Interviewer: The target is a short-chain dehydrogenase/reductase from the Terrabacteria group.

Target sequence: MTKTILITGTSSGLGKGTARLFAHEGWNVVATMRRPEEERDLVQLPNVLVTRLDVQDRVSIVSAIEAAIARFERIDAVFKVVRRQ

Starting nanobody, numbered sequentially: QVQLVESGGGLVQAGGSLRLSCAASESLRRFVAMGWFRQAPGPEREFVATIDIYGGYTYYRNSVKGRFTISRDNAKNTVYLQMNNMKPEDTAVYYCAANLNGLTDEESEYAYWGQGTQVTVSS

A model of the two together, with the target as the first chain:
Amino acid sequence: MTKTILITGTSSGLGKGTARLFAHEGWNVVATMRRPEEERDLVQLPNVLVTRLDVQDRVSIVSAIEAAIARFERIDAVFKVVRRQ
Amino acid sequence: QVQLVESGGGLVQAGGSLRLSCAASESLRRFVAMGWFRQAPGPEREFVATIDIYGGYTYYRNSVKGRFTISRDNAKNTVYLQMNNMKPEDTAVYYCAANLNGLTDEESEYAYWGQGTQVTVSS
Repeated sequence: MTKTILITGTSSGLGKGTARLFAHEGWNVVATMRRPEEERDLVQLPNVLVTRLDVQDRVSIVSAIEAAIARFERIDAVFKVVRRQ
Repeated sequence: QVQLVESGGGLVQAGGSLRLSCAASESLRRFVAMGWFRQAPGPEREFVATIDIYGGYTYYRNSVKGRFTISRDNAKNTVYLQMNNMKPEDTAVYYCAANLNGLTDEESEYAYWGQGTQVTVSS
């Protein structure tokens, strides 16, 4: 079965690049961000689910996981983008 | 064979209110996002509102913020658009749409569409 990765902070930078890389390598990708309505590129990829996840909002975390399971049936890896400094 | 059926359209006076319904033939949880688009007399269909089925997060076209509210009732497999303080420029055919891939205002990302319901605001 195709593996699924959930990635936080995918609206720009490292997170967005990681999402593209995994999608290119044949993974299903759950690309999460605070404001999914602003994402224009990742939403066009067929194996990418763009959904809201705000680490300060527990409901959004649960909802993102539920959407991931509903769409791809599994989550095999989580990549957490952590702010540095 | 997903079917989306809009209802609740009609004629309303400026300043009035109208509530649109979109009944889905399947559980709303099959979709990630549902939304409303509208087409006035003219060439382009425009985004109105969208809702994230799982989290309930909403996003609106700027010109309807504060006047329109999108909501969902998972038990009834229905999405609503409450339209208050309506204006003549809200006159359009309103379409319900559903998206499997995420919450967006991009018309081309919505895979399933209803037939549309006419809303007319008289001045």

Designer: The structures and binding effects discussed here are all computed, not measured.

Interviewer: What do G to T at position 55 and G to S at position 102 do to the nanobody?

Designer: They are predicted to impair binding. G55 in CDR2 grazes the target's S63, and G102 in CDR3 grazes its L49 and V50. The variant has no reliable pose, so neither mutation can be singled out.

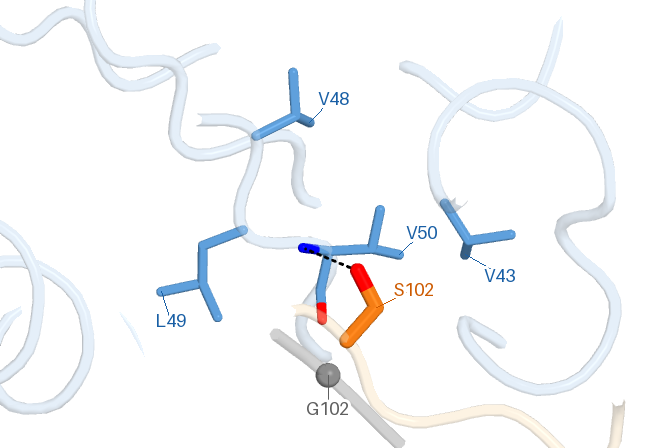
G to S at position 102 near target V43 and V48 to V50, with old side chains gray, new ones orange and target residues blue. In every panel, a dashed line is a polar contact in that particular model; the text follows the consensus of the predictions, so the two can differ.

Interviewer: And Y to T at position 54, with L to I at position 100?

Designer: This pair is predicted to impair binding too. Y54 lies against target helix residues E66, A67 and A70, and its backbone hydrogen-bonds to S63, whereas L100 only brushes L49 and R71. Threonine may cover too little helix, though the new placement is uncertain.

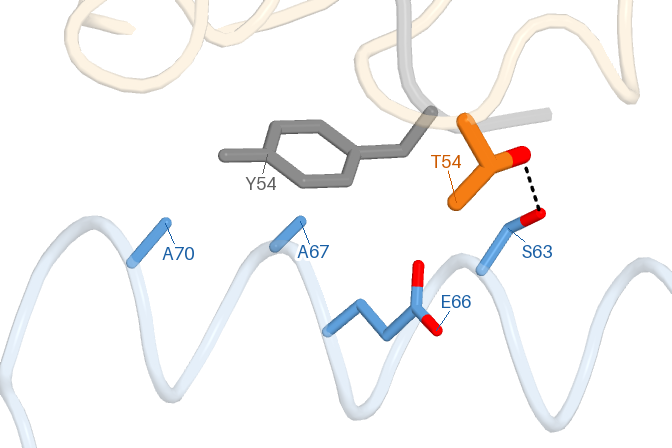
Y to T at position 54, with target S63, E66, A67 and A70.

Interviewer: How about Y to K at position 54 and Y to H at position 59?

Designer: Binding is predicted to suffer. Two CDR2 tyrosines go, one from that helix and one from the target's E37, and no dependable pose remains.

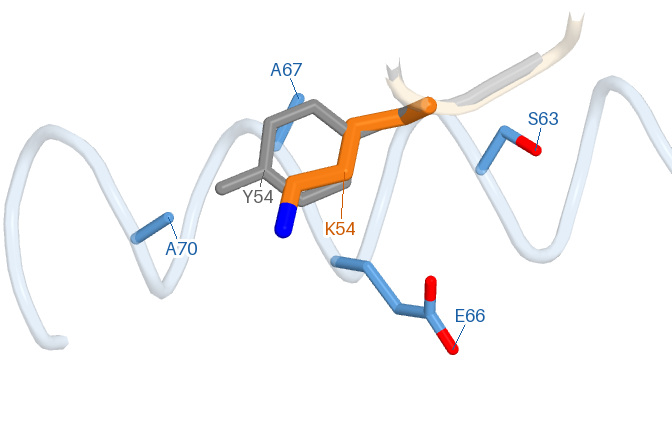
Y to K at position 54, with target S63, E66, A67 and A70.

Interviewer: What about R to T at position 29, with L to F at position 103?

Designer: The prediction is impaired binding. R29 in CDR1 hardly reaches the target's A70, while L103 rests against its E37. Phenylalanine might fit poorly there, but the modelled complex is too uncertain to tell.

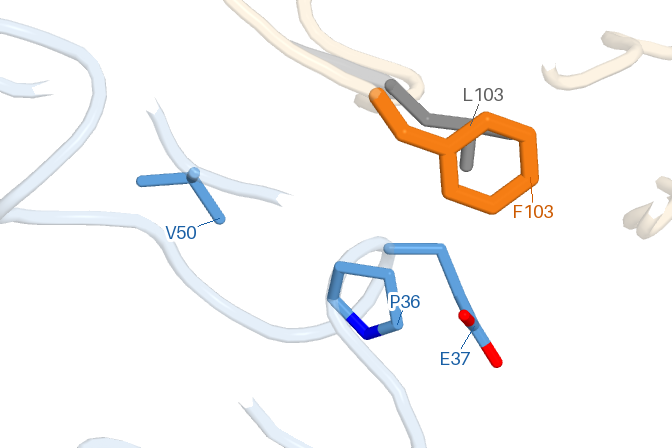
L to F at position 103, with target P36, E37 and V50.

Interviewer: And R to Y at position 29, with Y to G at position 59?

Designer: They are predicted to impair binding, without a trustworthy pose. Glycine leaves no side chain to lean on the target's E37, which may matter more than the faint contact at 29.

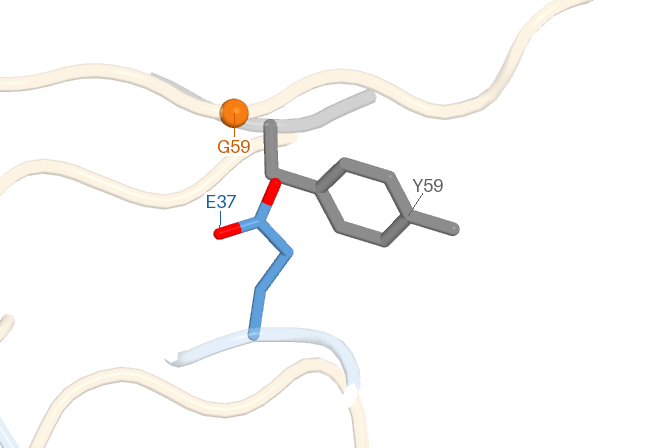
Y to G at position 59, with target E37.

Interviewer: What follows from L to W at position 103 and E to Y at position 109?

Designer: Weaker predicted binding, so the start remains the working design. L103 meets the target's E37, and E109 its V43 and Q44. Two bulky rings could crowd this CDR3 surface, although their placement is unresolved.

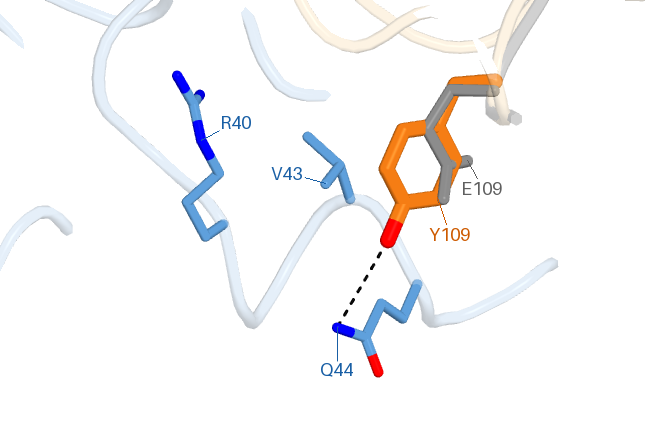
E to Y at position 109, with target R40, V43 and Q44.

Interviewer: What does L to R at position 100 do alone?

Designer: It is predicted to improve binding greatly, and this becomes the working design. Leucine only skimmed the target's R71, but arginine lies against it and makes a hydrogen bond involving the backbone. The binder's N101 also gains a hydrogen bond to the backbone of target V43. These gains apparently outweigh bringing two positive charges together.

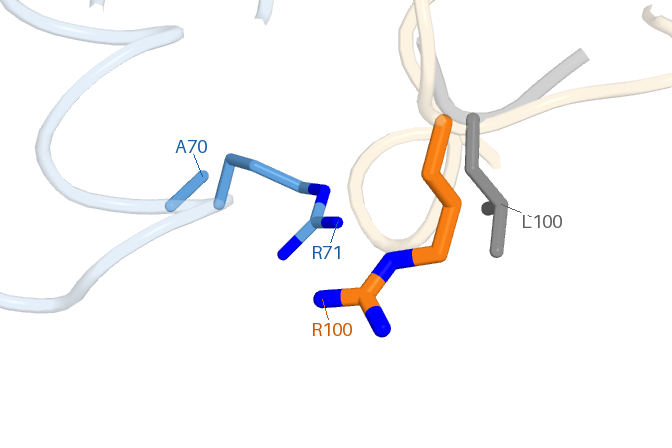
L to R at position 100, with target A70 and R71.

Interviewer: On that design, how do G to R at position 55 and Y to K at position 59 fare?

Designer: They are predicted to impair binding severely, leaving no credible pose. Arginine may be too large beside the target's S63, and lysine's attraction to E37 may not replace tyrosine's packing.

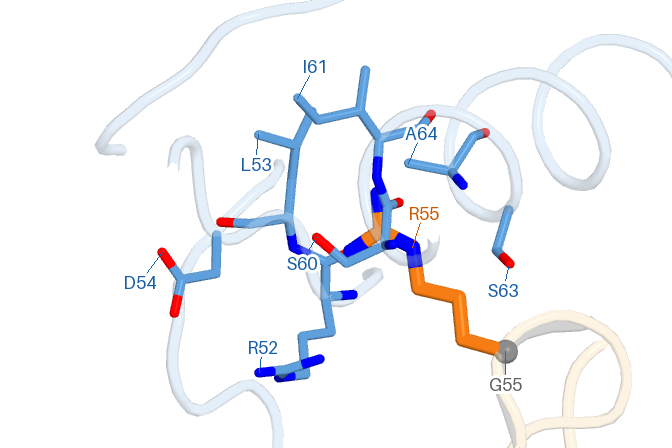
G to R at position 55, overlaid on the earlier pose, near target R52, D54, S60 and S63.

Interviewer: And T to G at position 104?

Designer: Predicted binding drops sharply. In the working design, T104 sits against the target's V43. Glycine removes that side chain and may loosen CDR3, which could explain why the pose becomes unreliable.

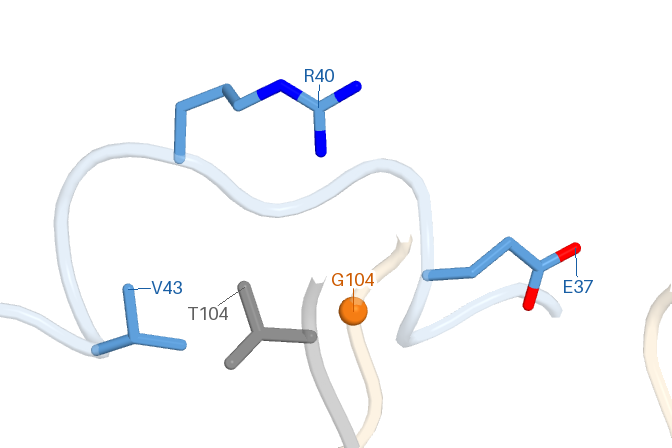
T to G at position 104, with target E37, R40 and V43.

Interviewer: What about D to H at position 52, with E to N at position 109?

Designer: The pair is predicted to impair binding heavily. Histidine turns a faint contact into a hydrogen bond with the target's T51, but the shorter N109 scarcely reaches V43 and Q44. The binder's Y57 also loses its packing on target P36 and E37 and its hydrogen bond to E37. One new bond seems poor compensation.

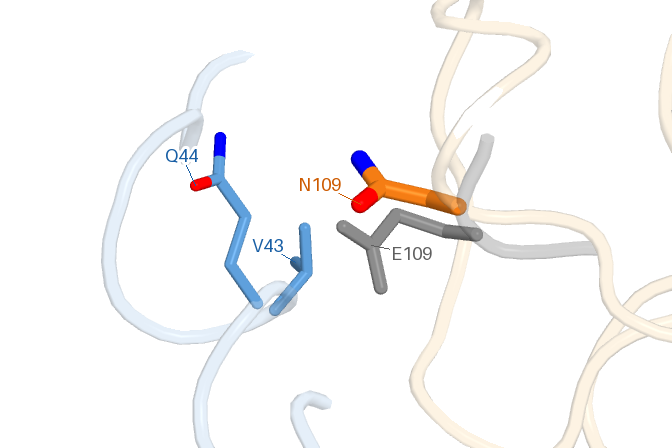
E to N at position 109, with target V43 and Q44.

Interviewer: And Y to H at position 54, with G to F at position 102?

Designer: A large loss of binding is predicted, with no convincing pose. Histidine offers the target helix a smaller, more polar ring, while phenylalanine may not fit where glycine skirts V43, L49 and V50.

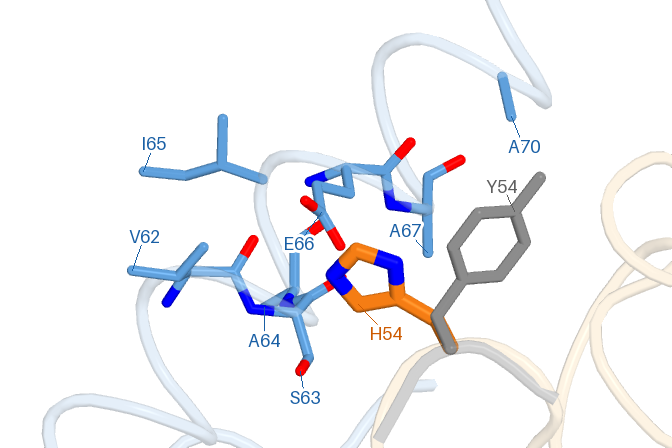
Y to H at position 54, overlaid on the earlier pose, near target V62 to A67 and A70.

Interviewer: What happens with Y to W at position 54 and D to N at position 105?

Designer: Together they are predicted to impair binding. Tryptophan keeps tyrosine's helix contacts, but the binder's D105 trades its salt bridge with target R40 for a neutral hydrogen bond. The lost charge is a plausible cause, though tryptophan may contribute.

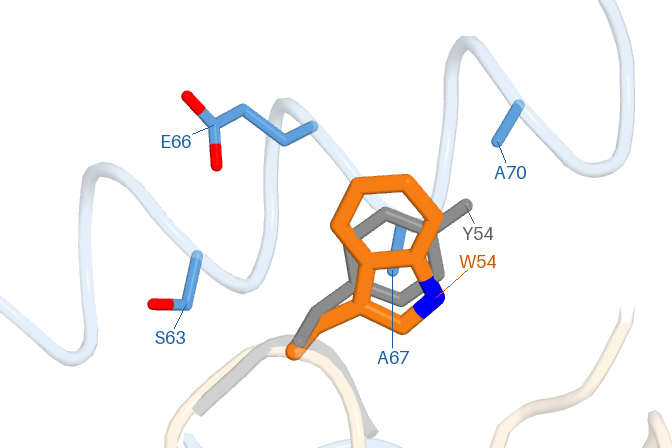
Y to W at position 54, with target S63, E66, A67 and A70.

Interviewer: And Y to S at position 54 by itself?

Designer: That is predicted to impair binding drastically, and the pose becomes doubtful. As the only mutation, it suggests that the target's E66, A67 and A70 need broader cover than serine provides.

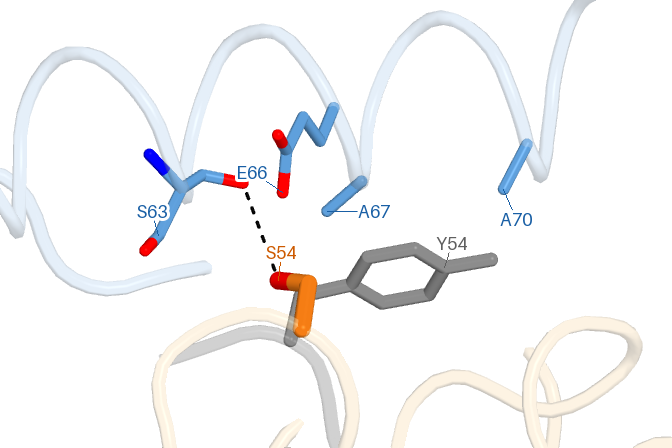
Y to S at position 54, with target S63, E66, A67 and A70.

Interviewer: How about R to Q at position 100, with D to E at position 105?

Designer: This variant is predicted to impair binding. Glutamine keeps the backbone hydrogen bond with target R71 and removes the charge repulsion, but loses the packing. E105 retains the salt bridge to R40 and adds packing, so position 100 is the likelier cause.

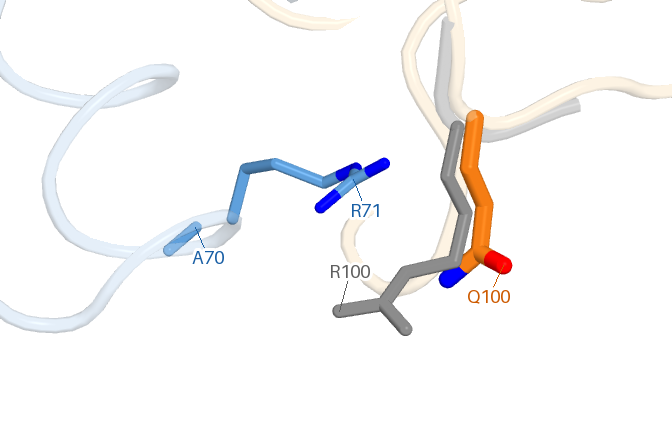
R to Q at position 100, with target A70 and R71.

Interviewer: What do V to H at position 32 and G to S at position 55 do?

Designer: They are predicted to improve binding, and both enter the working design. In CDR1, histidine keeps valine's contact with the target's L49 and adds a hydrogen bond to T51 on the same strand. S55 still only grazes S63, and N101 loses its bond to V43. The histidine bond may explain the gain, but it is not tested alone.

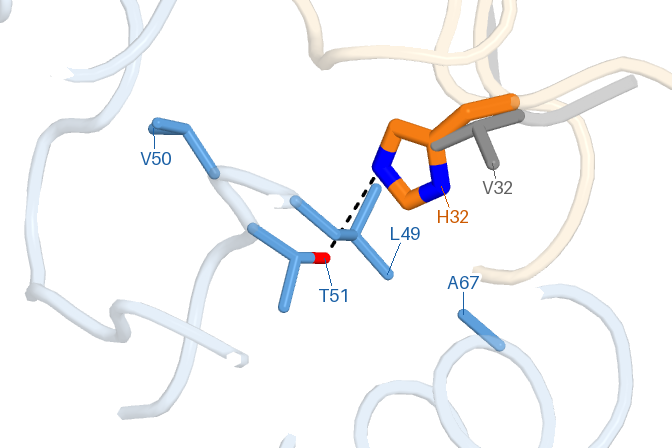
V to H at position 32, with target L49, V50, T51 and A67.

Interviewer: And Y to K at position 57?

Designer: It is predicted to impair binding badly, with no secure pose. This CDR2 tyrosine nestles against the target's P36, E37 and R52 and hydrogen-bonds to E37. Lysine lacks the flat ring and may be repelled by R52.

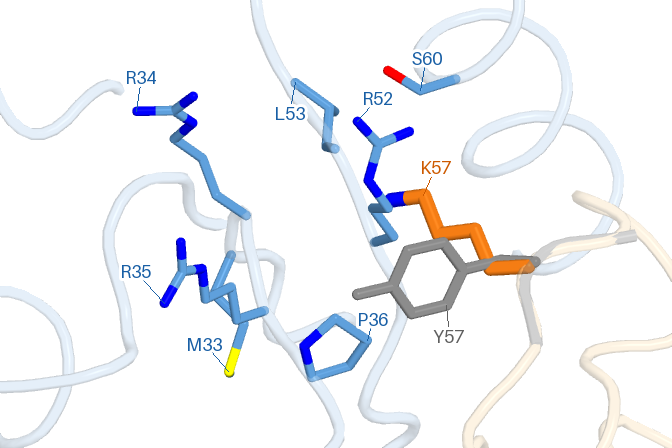
Y to K at position 57, overlaid on the earlier pose, near target R34, R35, P36 and R52.

Interviewer: What about Y to F at position 54, with E to L at position 109?

Designer: Binding is predicted to improve, and both mutations are kept. Phenylalanine covers the same helix patch and regains the backbone hydrogen bond to target S63, which the working design had lost. Leucine keeps the contacts with V43 and Q44, and its nonpolar surface may suit valine better. The binder's H32 also gains packing on T51, and its E106 a hydrogen bond to Q44. Neither mutation can take sole credit.

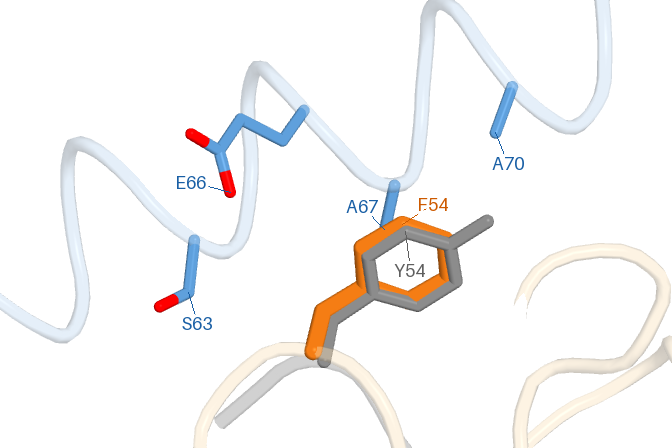
Y to F at position 54, with target S63, E66, A67 and A70.

Interviewer: Which design comes out best overall?

Designer: That one, with H32, F54, S55, R100 and L109. Its modelled interface is confident, and its predicted binding is far better than the start's.

Final sequence: QVQLVESGGGLVQAGGSLRLSCAASESLRRFHAMGWFRQAPGPEREFVATIDIFSGYTYYRNSVKGRFTISRDNAKNTVYLQMNNMKPEDTAVYYCAANRNGLTDEESLYAYWGQGTQVTVSS

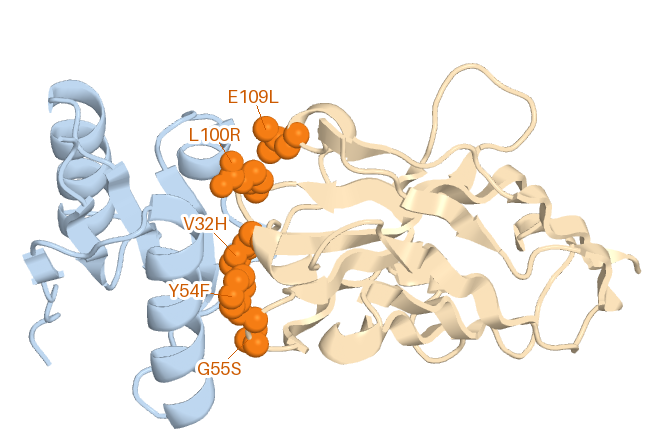
The final complex, with the target pale blue, the binder pale orange and side chains that differ from the start as orange spheres.

Interviewer: What does this target want from a binder?

Designer: The predictions favor phenylalanine or tyrosine at binder position 54 over the target's A67 and A70, Y57 against P36, E37 and R52, and arginine at 100 along R71. T104 matters too, probably for its contact with V43. Single mutations support these four positions.

With less certainty, they favor H32 and D52 bonding to the target's T51, Y59 and L103 against E37, an acid at 105 facing R40, and leucine at 109 beside V43 and Q44. The binder's N101 also pairs backbone to backbone with V50.

They disfavor serine at 54, lysine at 57 and glycine at 104. Paired mutations also caution against anything larger than serine at 55, replacing G102, or rings at 103.